# Designing a minibinder against RPABC3

An asparagine on one of the target's strands offered its polar amide in a site shared by acidic and hydrophobic side chains. The target was RPABC3, a subunit common to RNA polymerases I, II and III, here from a flowering plant (Pentapetalae). The binder was a 68-residue minibinder.

Target sequence: MPGLLFDDIFTVENLNPNGEKFDKVTRIAAQSEKHGILMHLDVNTEIYPMKEKEKFVMVLTPTLNWNETVGTGDDMQNEQKSLADKFEYIMHGLLYKISEDGSGSDVKVGVYASFGGLQMMLRVDPIHCTKFKVDQKLFLLIRKLP

Starting binder: MSLKLLKKYELEIKLGDKKIKATLYIYKDDDGTIFYHLAVDNDDFNIEDLFNYFKNIIGFKDLVIVKR

Every structure and outcome here was a model's prediction, not an experimental result. Each variant was compared with the parent sequence, meaning the best design up to that point. Edits always refer to the binder, and target residues are marked as such.

## 1. Leu3Phe, Tyr25Met and Ile47Leu

In the binder's opening loop, Leu3 lay against target Val25, while Tyr25 on strand 2 met target Glu46 and Ile47. The binder's own Ile47, in the helix, touched target Ala84 and Ile90 and made a backbone hydrogen bond to target Asp85. The prediction for these edits: a worse binder.

Phe3 also reached target Gly117 and Leu118, but Met25 lost target Glu46 and Leu47 lost the hydrogen bond. Those losses may have outweighed the gain.

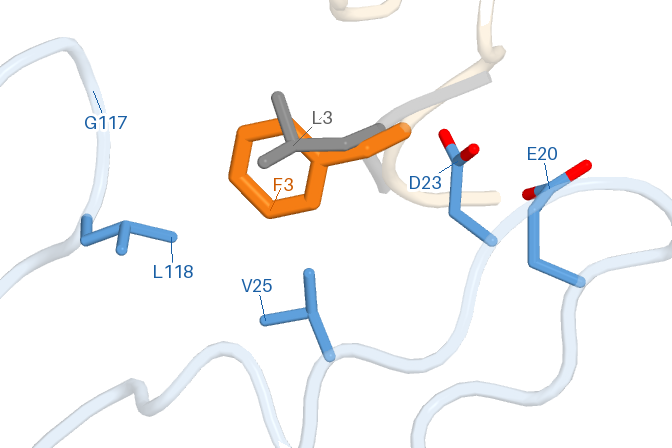
Leu3Phe near target Val25, Gly117 and Leu118, with the old side chain gray, the new one orange and target residues blue. Dashes in these pictures mark polar contacts in a single prediction; only those that persist from model to model count as bonds in the text.

## 2. Leu3His, Phe35Tyr and Lys67Tyr

Leu3 touched target Val25, and Phe35 on strand 3 covered target Gly116 and Gly117. On strand 4, Lys67 hydrogen-bonded to the backbone of target Asp85 and paired with target Glu88. Introduced into the parent sequence, the edits produced a large loss in predicted binding.

The binder could no longer be placed reliably, and no single edit could be blamed.

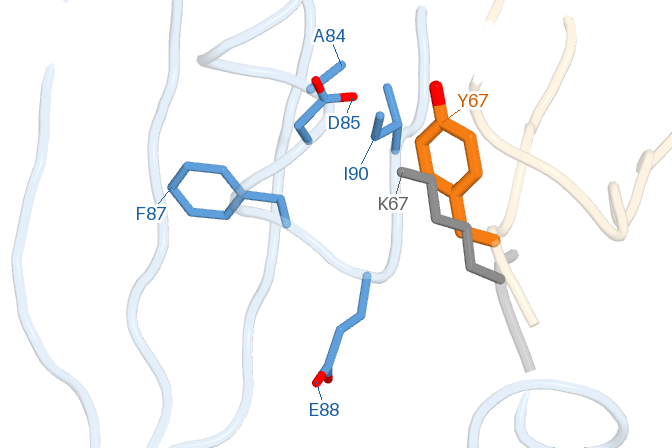
Lys67Tyr beside target Asp85, Phe87 and Glu88.

## 3. Ala39Val

Ala39, on strand 3, only grazed target Ile47. As a variant of the parent sequence, Ala39Val was a stronger predicted binder, and it was carried forward.

Valine settled against target Ile47, as did binder His37. Binder Ser2 gained contact with target Asp23, while Phe35 left target Gly117. Valine's extra methyl groups probably filled a gap beside the target's hydrophobic isoleucine.

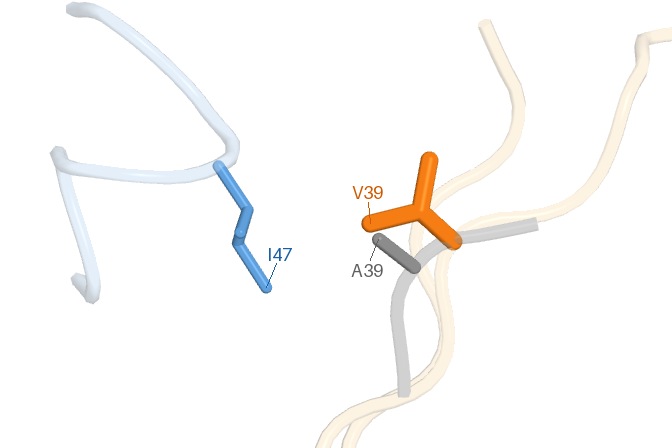
Ala39Val beside target Ile47.

## 4. Tyr27Ser, Asp44Asn and Lys67Val

Tyr27, on strand 2, rested on target Lys24 and hydrogen-bonded to target Asn44 and Glu46. The binder's loop residue Asp44 had no lasting contact, and Lys67 held the target backbone at Asp85 and Glu88. In the model, these edits seemed to hurt binding badly.

No dependable complex emerged. Removing the hydrogen-bonding tips of Tyr27 and Lys67 was a plausible cause.

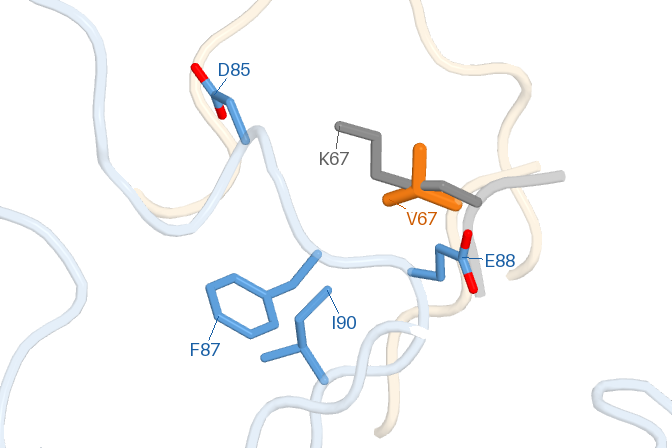
Lys67Val near target Asp85, Glu88 and Ile90.

## 5. Arg68Lys

Arg68 ended strand 4 without a consistent partner on the target. The prediction for Arg68Lys: essentially no change in binding.

Lysine found no partner either, as might be expected of a swap that preserved charge at the chain's end. The parent sequence kept arginine.

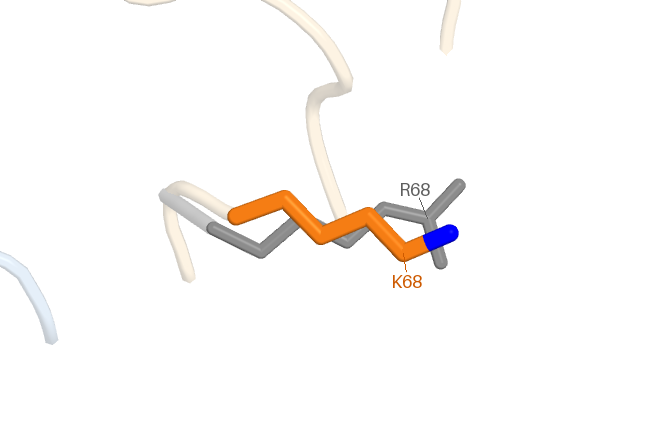
Arg68Lys, with no target residue near enough to draw.

## 6. Phe35Trp, Phe45Arg and Asn46Gln

Phe35 lay on target Gly116. The binder's loop residues Phe45 and Asn46 brushed target Asp85, with Asn46 also near target Ser82. Introduced into the parent sequence, the edits produced a steep drop in computed binding.

Trp35 extended to target Gly117 and Arg45 lay against target Asp85, while binder Ile47 lost target Ala84. Arg45 also approached target Lys81, so repulsion between positive charges may have contributed.

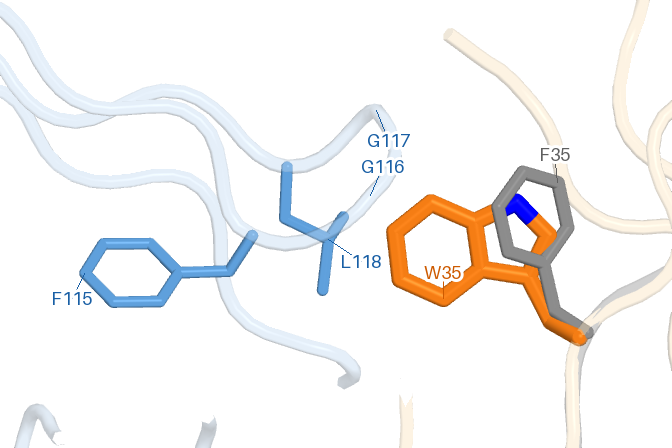
Phe35Trp near target Phe115, Gly116, Gly117 and Leu118.

## 7. Leu3Ile

Leu3 now paired its backbone with target Asp23 and leaned on target Lys24 and Val25. As a variant of the parent sequence, Leu3Ile was a weaker predicted binder.

Isoleucine kept the packing but lost the backbone bond, and binder Ser2 also let go of target Asp23. Branching next to the main chain probably disturbed the loop's fit.

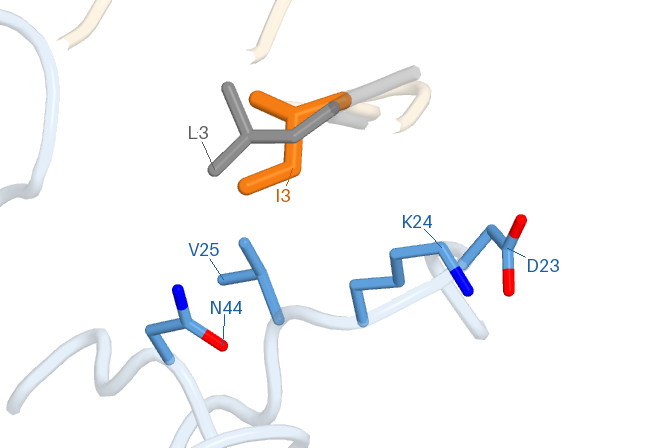
Leu3Ile near target Asp23, Lys24 and Val25.

## 8. Leu5Ser, Glu48Arg and Lys61Arg

Leu5 on strand 1 skimmed target Glu46, and Glu48 in the helix lay along target Leu64 and Asn65. Lys61, in a binder loop, shared a backbone hydrogen bond with target Gly116. Together the edits seemed to hurt modelled binding.

Both arginines kept the old contacts and Ser5 stayed at the margin, so the contacts did not explain the decline.

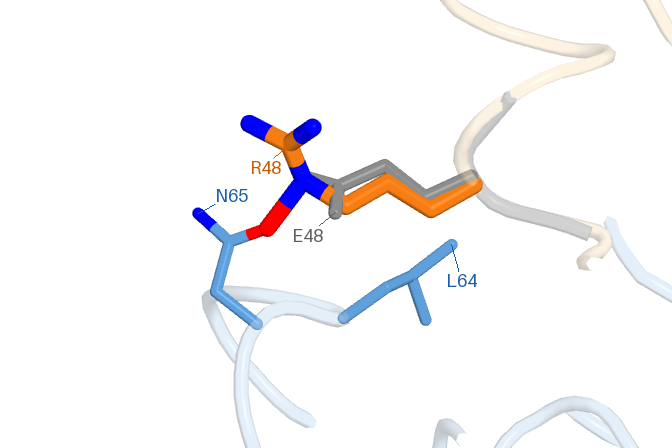
Glu48Arg beside target Leu64 and Asn65.

## 9. Glu48Asp

This edit shortened the side chain lying along target Leu64 and Asn65 while keeping its charge. The prediction for Glu48Asp: a much worse binder.

Asp48 still touched target Leu64 and gained a hydrogen bond to target Asn65, but binder Ile47 lost its bond to target Asp85, among other changes. The shorter reach may have pulled the helix out of position. A new hydrogen bond did not guarantee an improvement.

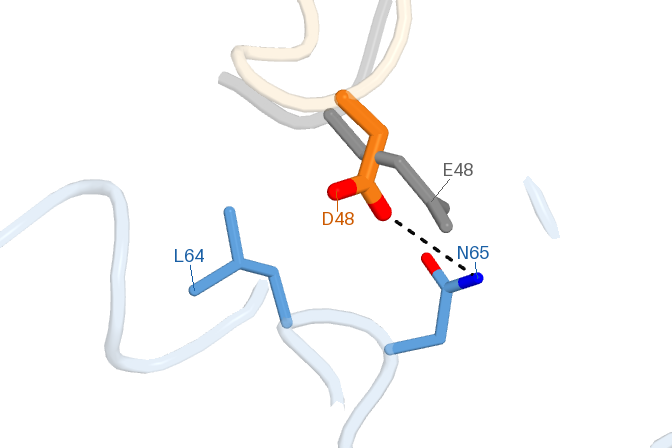
Glu48Asp beside target Leu64 and Asn65.

## 10. Tyr25Trp

Tyr25 rested on target Ile47. Introduced into the parent sequence, Tyr25Trp produced no appreciable change in predicted binding and was not kept.

Tryptophan retained that contact and added target Glu46. Either aromatic ring apparently covered this surface adequately.

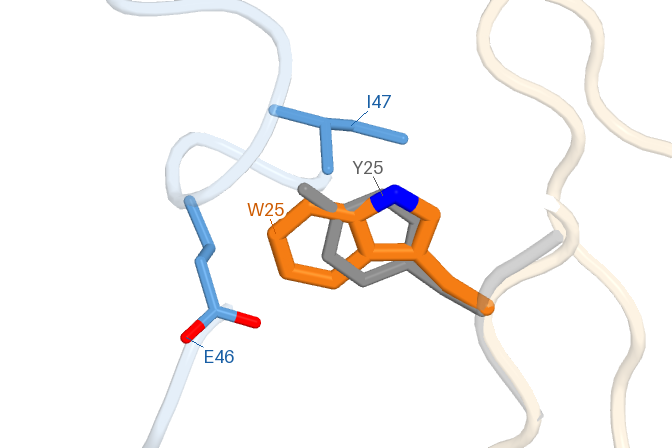
Tyr25Trp beside target Glu46 and Ile47.

## 11. Leu3Asp, Tyr27Lys and Val39Tyr

Leu3 ran along target Asp23 to Val25, Tyr27 bonded to target Asn44 and Glu46, and Val39 met target Ile47. This variant of the parent sequence was a far weaker binder in the prediction.

Its position on the target was uncertain. Charges replacing packed side chains, or crowding by Tyr39, could each have been responsible.

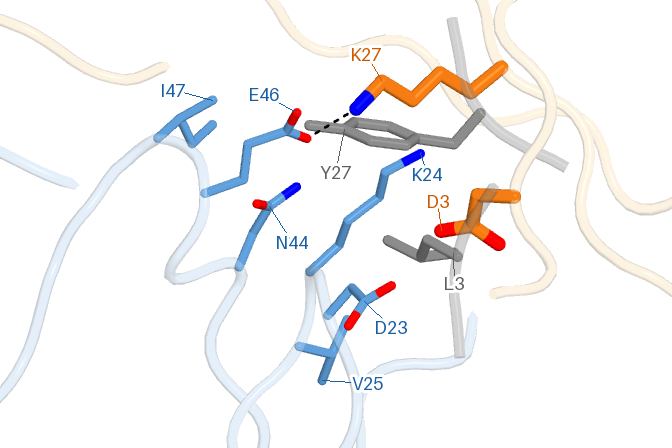
Tyr27Lys and Leu3Asp near target Asp23, Lys24, Val25, Asn44 and Glu46.

## 12. Lys67Glu

Lys67 bonded to the backbone of target Asp85 through its side chain, and to target Glu88 through its main chain. Reversing its charge seemed to hurt predicted binding severely.

The model found no trustworthy arrangement. Glutamate could not replace lysine as a hydrogen-bond donor, and the nearby target acids probably repelled it. The earlier tyrosine and valine had also removed the amine, though alongside other edits.

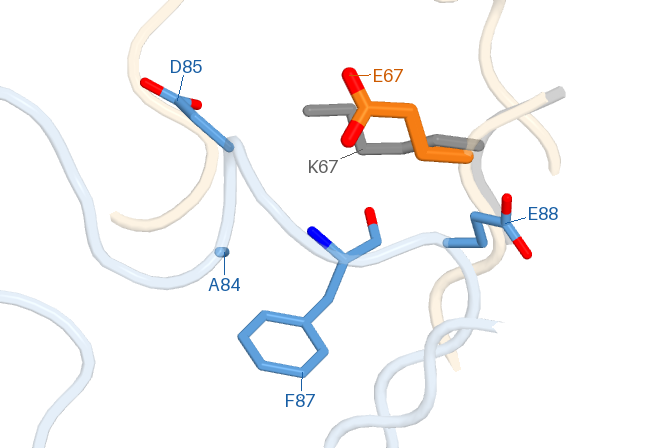
Lys67Glu near target Ala84, Asp85 and Glu88.

## 13. Lys61Val

Lys61 met target Gly116 through a main-chain hydrogen bond. The computed result for Lys61Val: a far worse binder.

Val61 lost steady contact, binder Asp62 took over target Gly116, and binder Phe60 met target Lys137. Since arginine had preserved the bond, valine's branching near the backbone may have reshaped the loop.

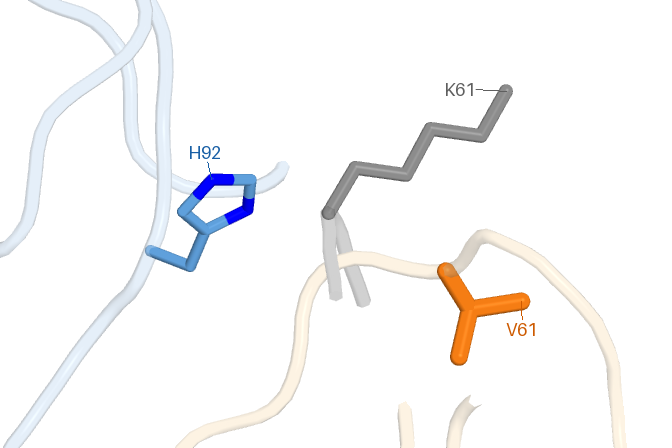
Lys61Val near target His92.

## 14. Tyr27Val

Tyr27 spanned target Lys24, Asn44 and Glu46, hydrogen-bonding to the asparagine and glutamate. Introduced into the parent sequence, Tyr27Val produced a large loss in modelled binding.

Valine made no lasting contact, and the binder's opening loop lost some of its hold on target Asp23 and Lys24. A short, nonpolar side chain seemingly could neither span the gap nor satisfy the polar partners.

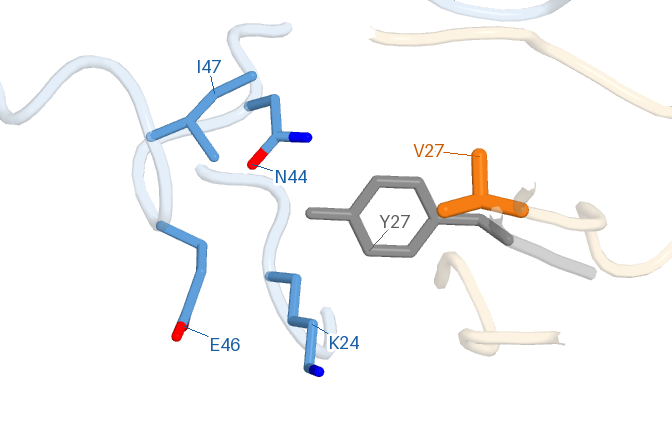
Tyr27Val with target Lys24, Asn44 and Glu46.

## 15. Tyr27Arg

Here a long, positive side chain replaced the tyrosine bonded to target Asn44 and Glu46. As a variant of the parent sequence, Tyr27Arg was a much weaker predicted binder.

Arginine bonded to the backbone of target Asp23 instead, and the binder shifted. Its Lys8 gained a salt bridge with target Glu46, but its Met1 left target Gly117 and Leu118. Taken with the valine result, this suggested that the site favored tyrosine's combination of ring and hydroxyl.

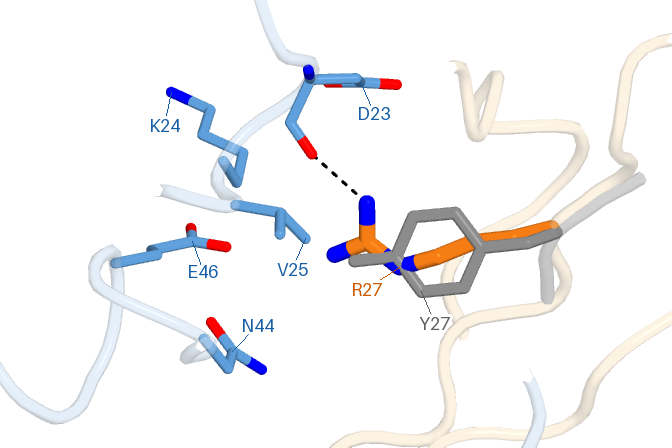
Tyr27Arg near target Asp23, Asn44 and Glu46, with the old binder laid onto the new pose.

## 16. Phe35Leu, Asp41Pro and Phe45Val

Phe35 lay on target Gly116, Asp41 on binder strand 3 had no regular target partner, and Phe45 grazed target Asp85. These edits seemed to help predicted binding, and all three joined Ala39Val in the parent sequence.

Leu35 and Val45 touched the target only lightly, and Pro41 had no steady contact, but binder Asn46 gained a hydrogen bond to target Asp85. The loop before the helix may have become better positioned, although no edit could be credited individually.

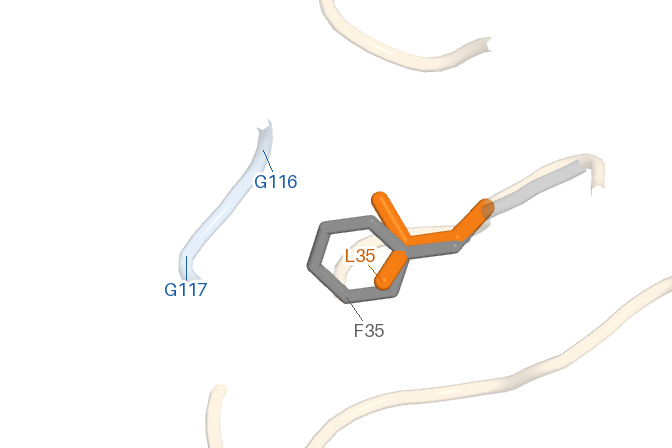
Phe35Leu near target Gly116 and Gly117.

## 17. Ser2Lys

Ser2, in the opening loop, sat against target Asp23 and hydrogen-bonded to its backbone. The prediction for Ser2Lys: a worse binder.

Lysine merely brushed target Lys21 and Asp23, and binder Leu3 lost its backbone bond to that aspartate. Serine's short hydroxyl probably suited this close approach better than a long side chain, even one of complementary charge.

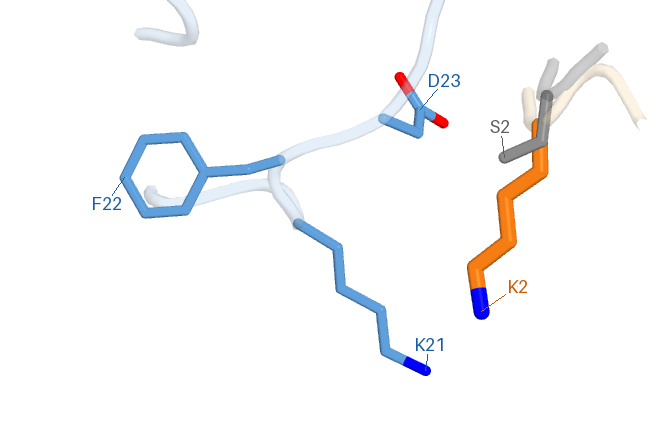
Ser2Lys near target Lys21, Phe22 and Asp23.

## 18. Tyr27Lys, Leu35Arg and Ile47Leu

Tyr27 bonded to target Asn44 and Glu46, and Leu35 skimmed target Gly116. Binder Ile47 touched target Ile90 and bonded to target Asp85. Introduced into the parent sequence, the edits produced a sharp fall in expected binding.

No reliable placement remained. Losing Tyr27 was a likely contributor, given the single edits there, but the other changes could have added to it.

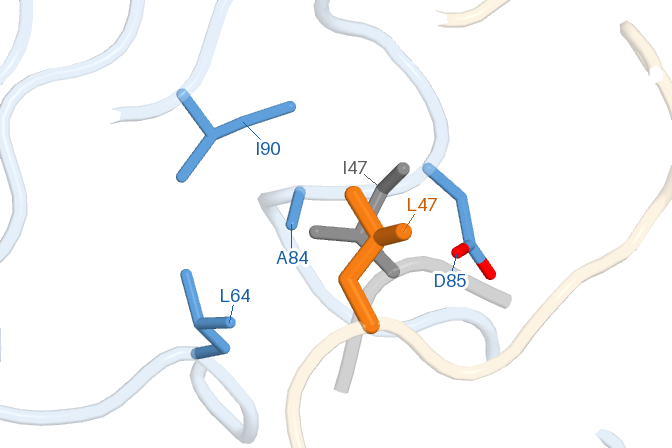
Binder Ile47Leu near target Leu64, Ala84, Asp85 and Ile90.

## 19. Phe51Ile

From the helix, Phe51 pressed into a hydrophobic patch formed by target Leu64, Ile90 and Phe139. As a variant of the parent sequence, Phe51Ile was a weaker modelled binder.

Isoleucine scarcely reached target Leu64 and Phe139. Binder Asn46 and Ile47 lost their bonds to target Asp85, and the latter also left target Ile90. The larger ring had probably both filled the patch and steadied the helix.

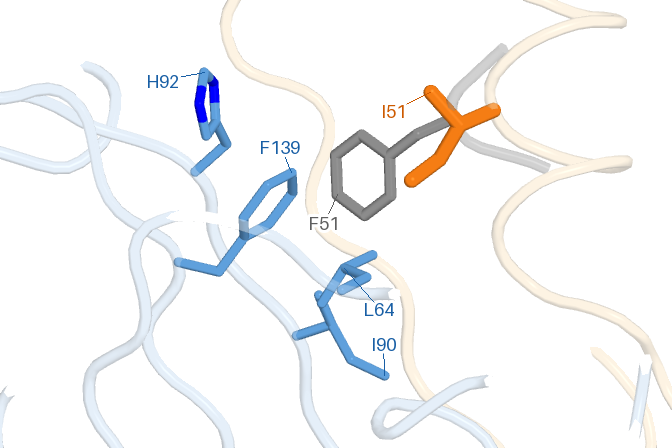
Phe51Ile near target Leu64, Ile90, His92 and Phe139.

## The final design and what the target asked of it

The best design carried Phe35Leu, Ala39Val, Asp41Pro and Phe45Val. It was predicted to bind far better than the start, and its interface was modelled with confidence.

Final binder: MSLKLLKKYELEIKLGDKKIKATLYIYKDDDGTILYHLVVPNDDVNIEDLFNYFKNIIGFKDLVIVKR

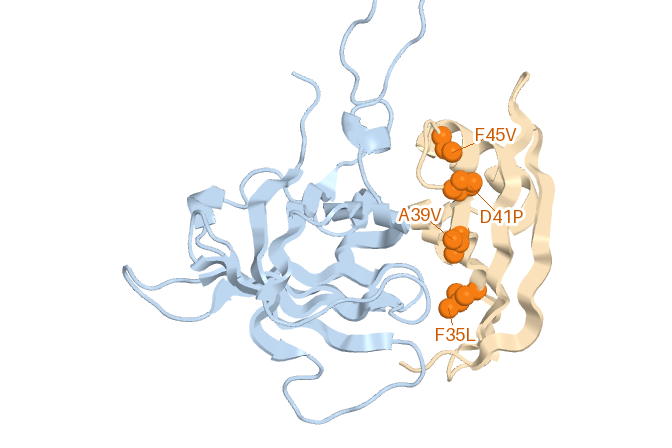
The final complex, with the target pale blue, the binder pale orange and side chains that differ from the start as orange spheres.

The predictions favored a binder whose strand 4 paired with the target's backbone, Ile65 with target Ile90 and Lys67 with target Glu88, while the lysine's amine reached the backbone of target Asp85. Binder position 27 called for tyrosine, facing target Asn44 and Glu46. Hydrophobic support came from Val39 and an aromatic residue at position 25 against target Ile47, and from Phe51 against target Leu64, Ile90 and Phe139.

Around this core, the predictions preferred Ser2 and Leu3 along target Asp23 to Val25, and glutamate over aspartate at binder position 48. Leu35, Pro41 and Val45 were supported only as a set. The models argued against replacing Tyr27, reversing the charge at binder position 67, shrinking Phe51, putting lysine at position 2, or branching next to the backbone at positions 3 and 61, where the binder's main chain itself held the target.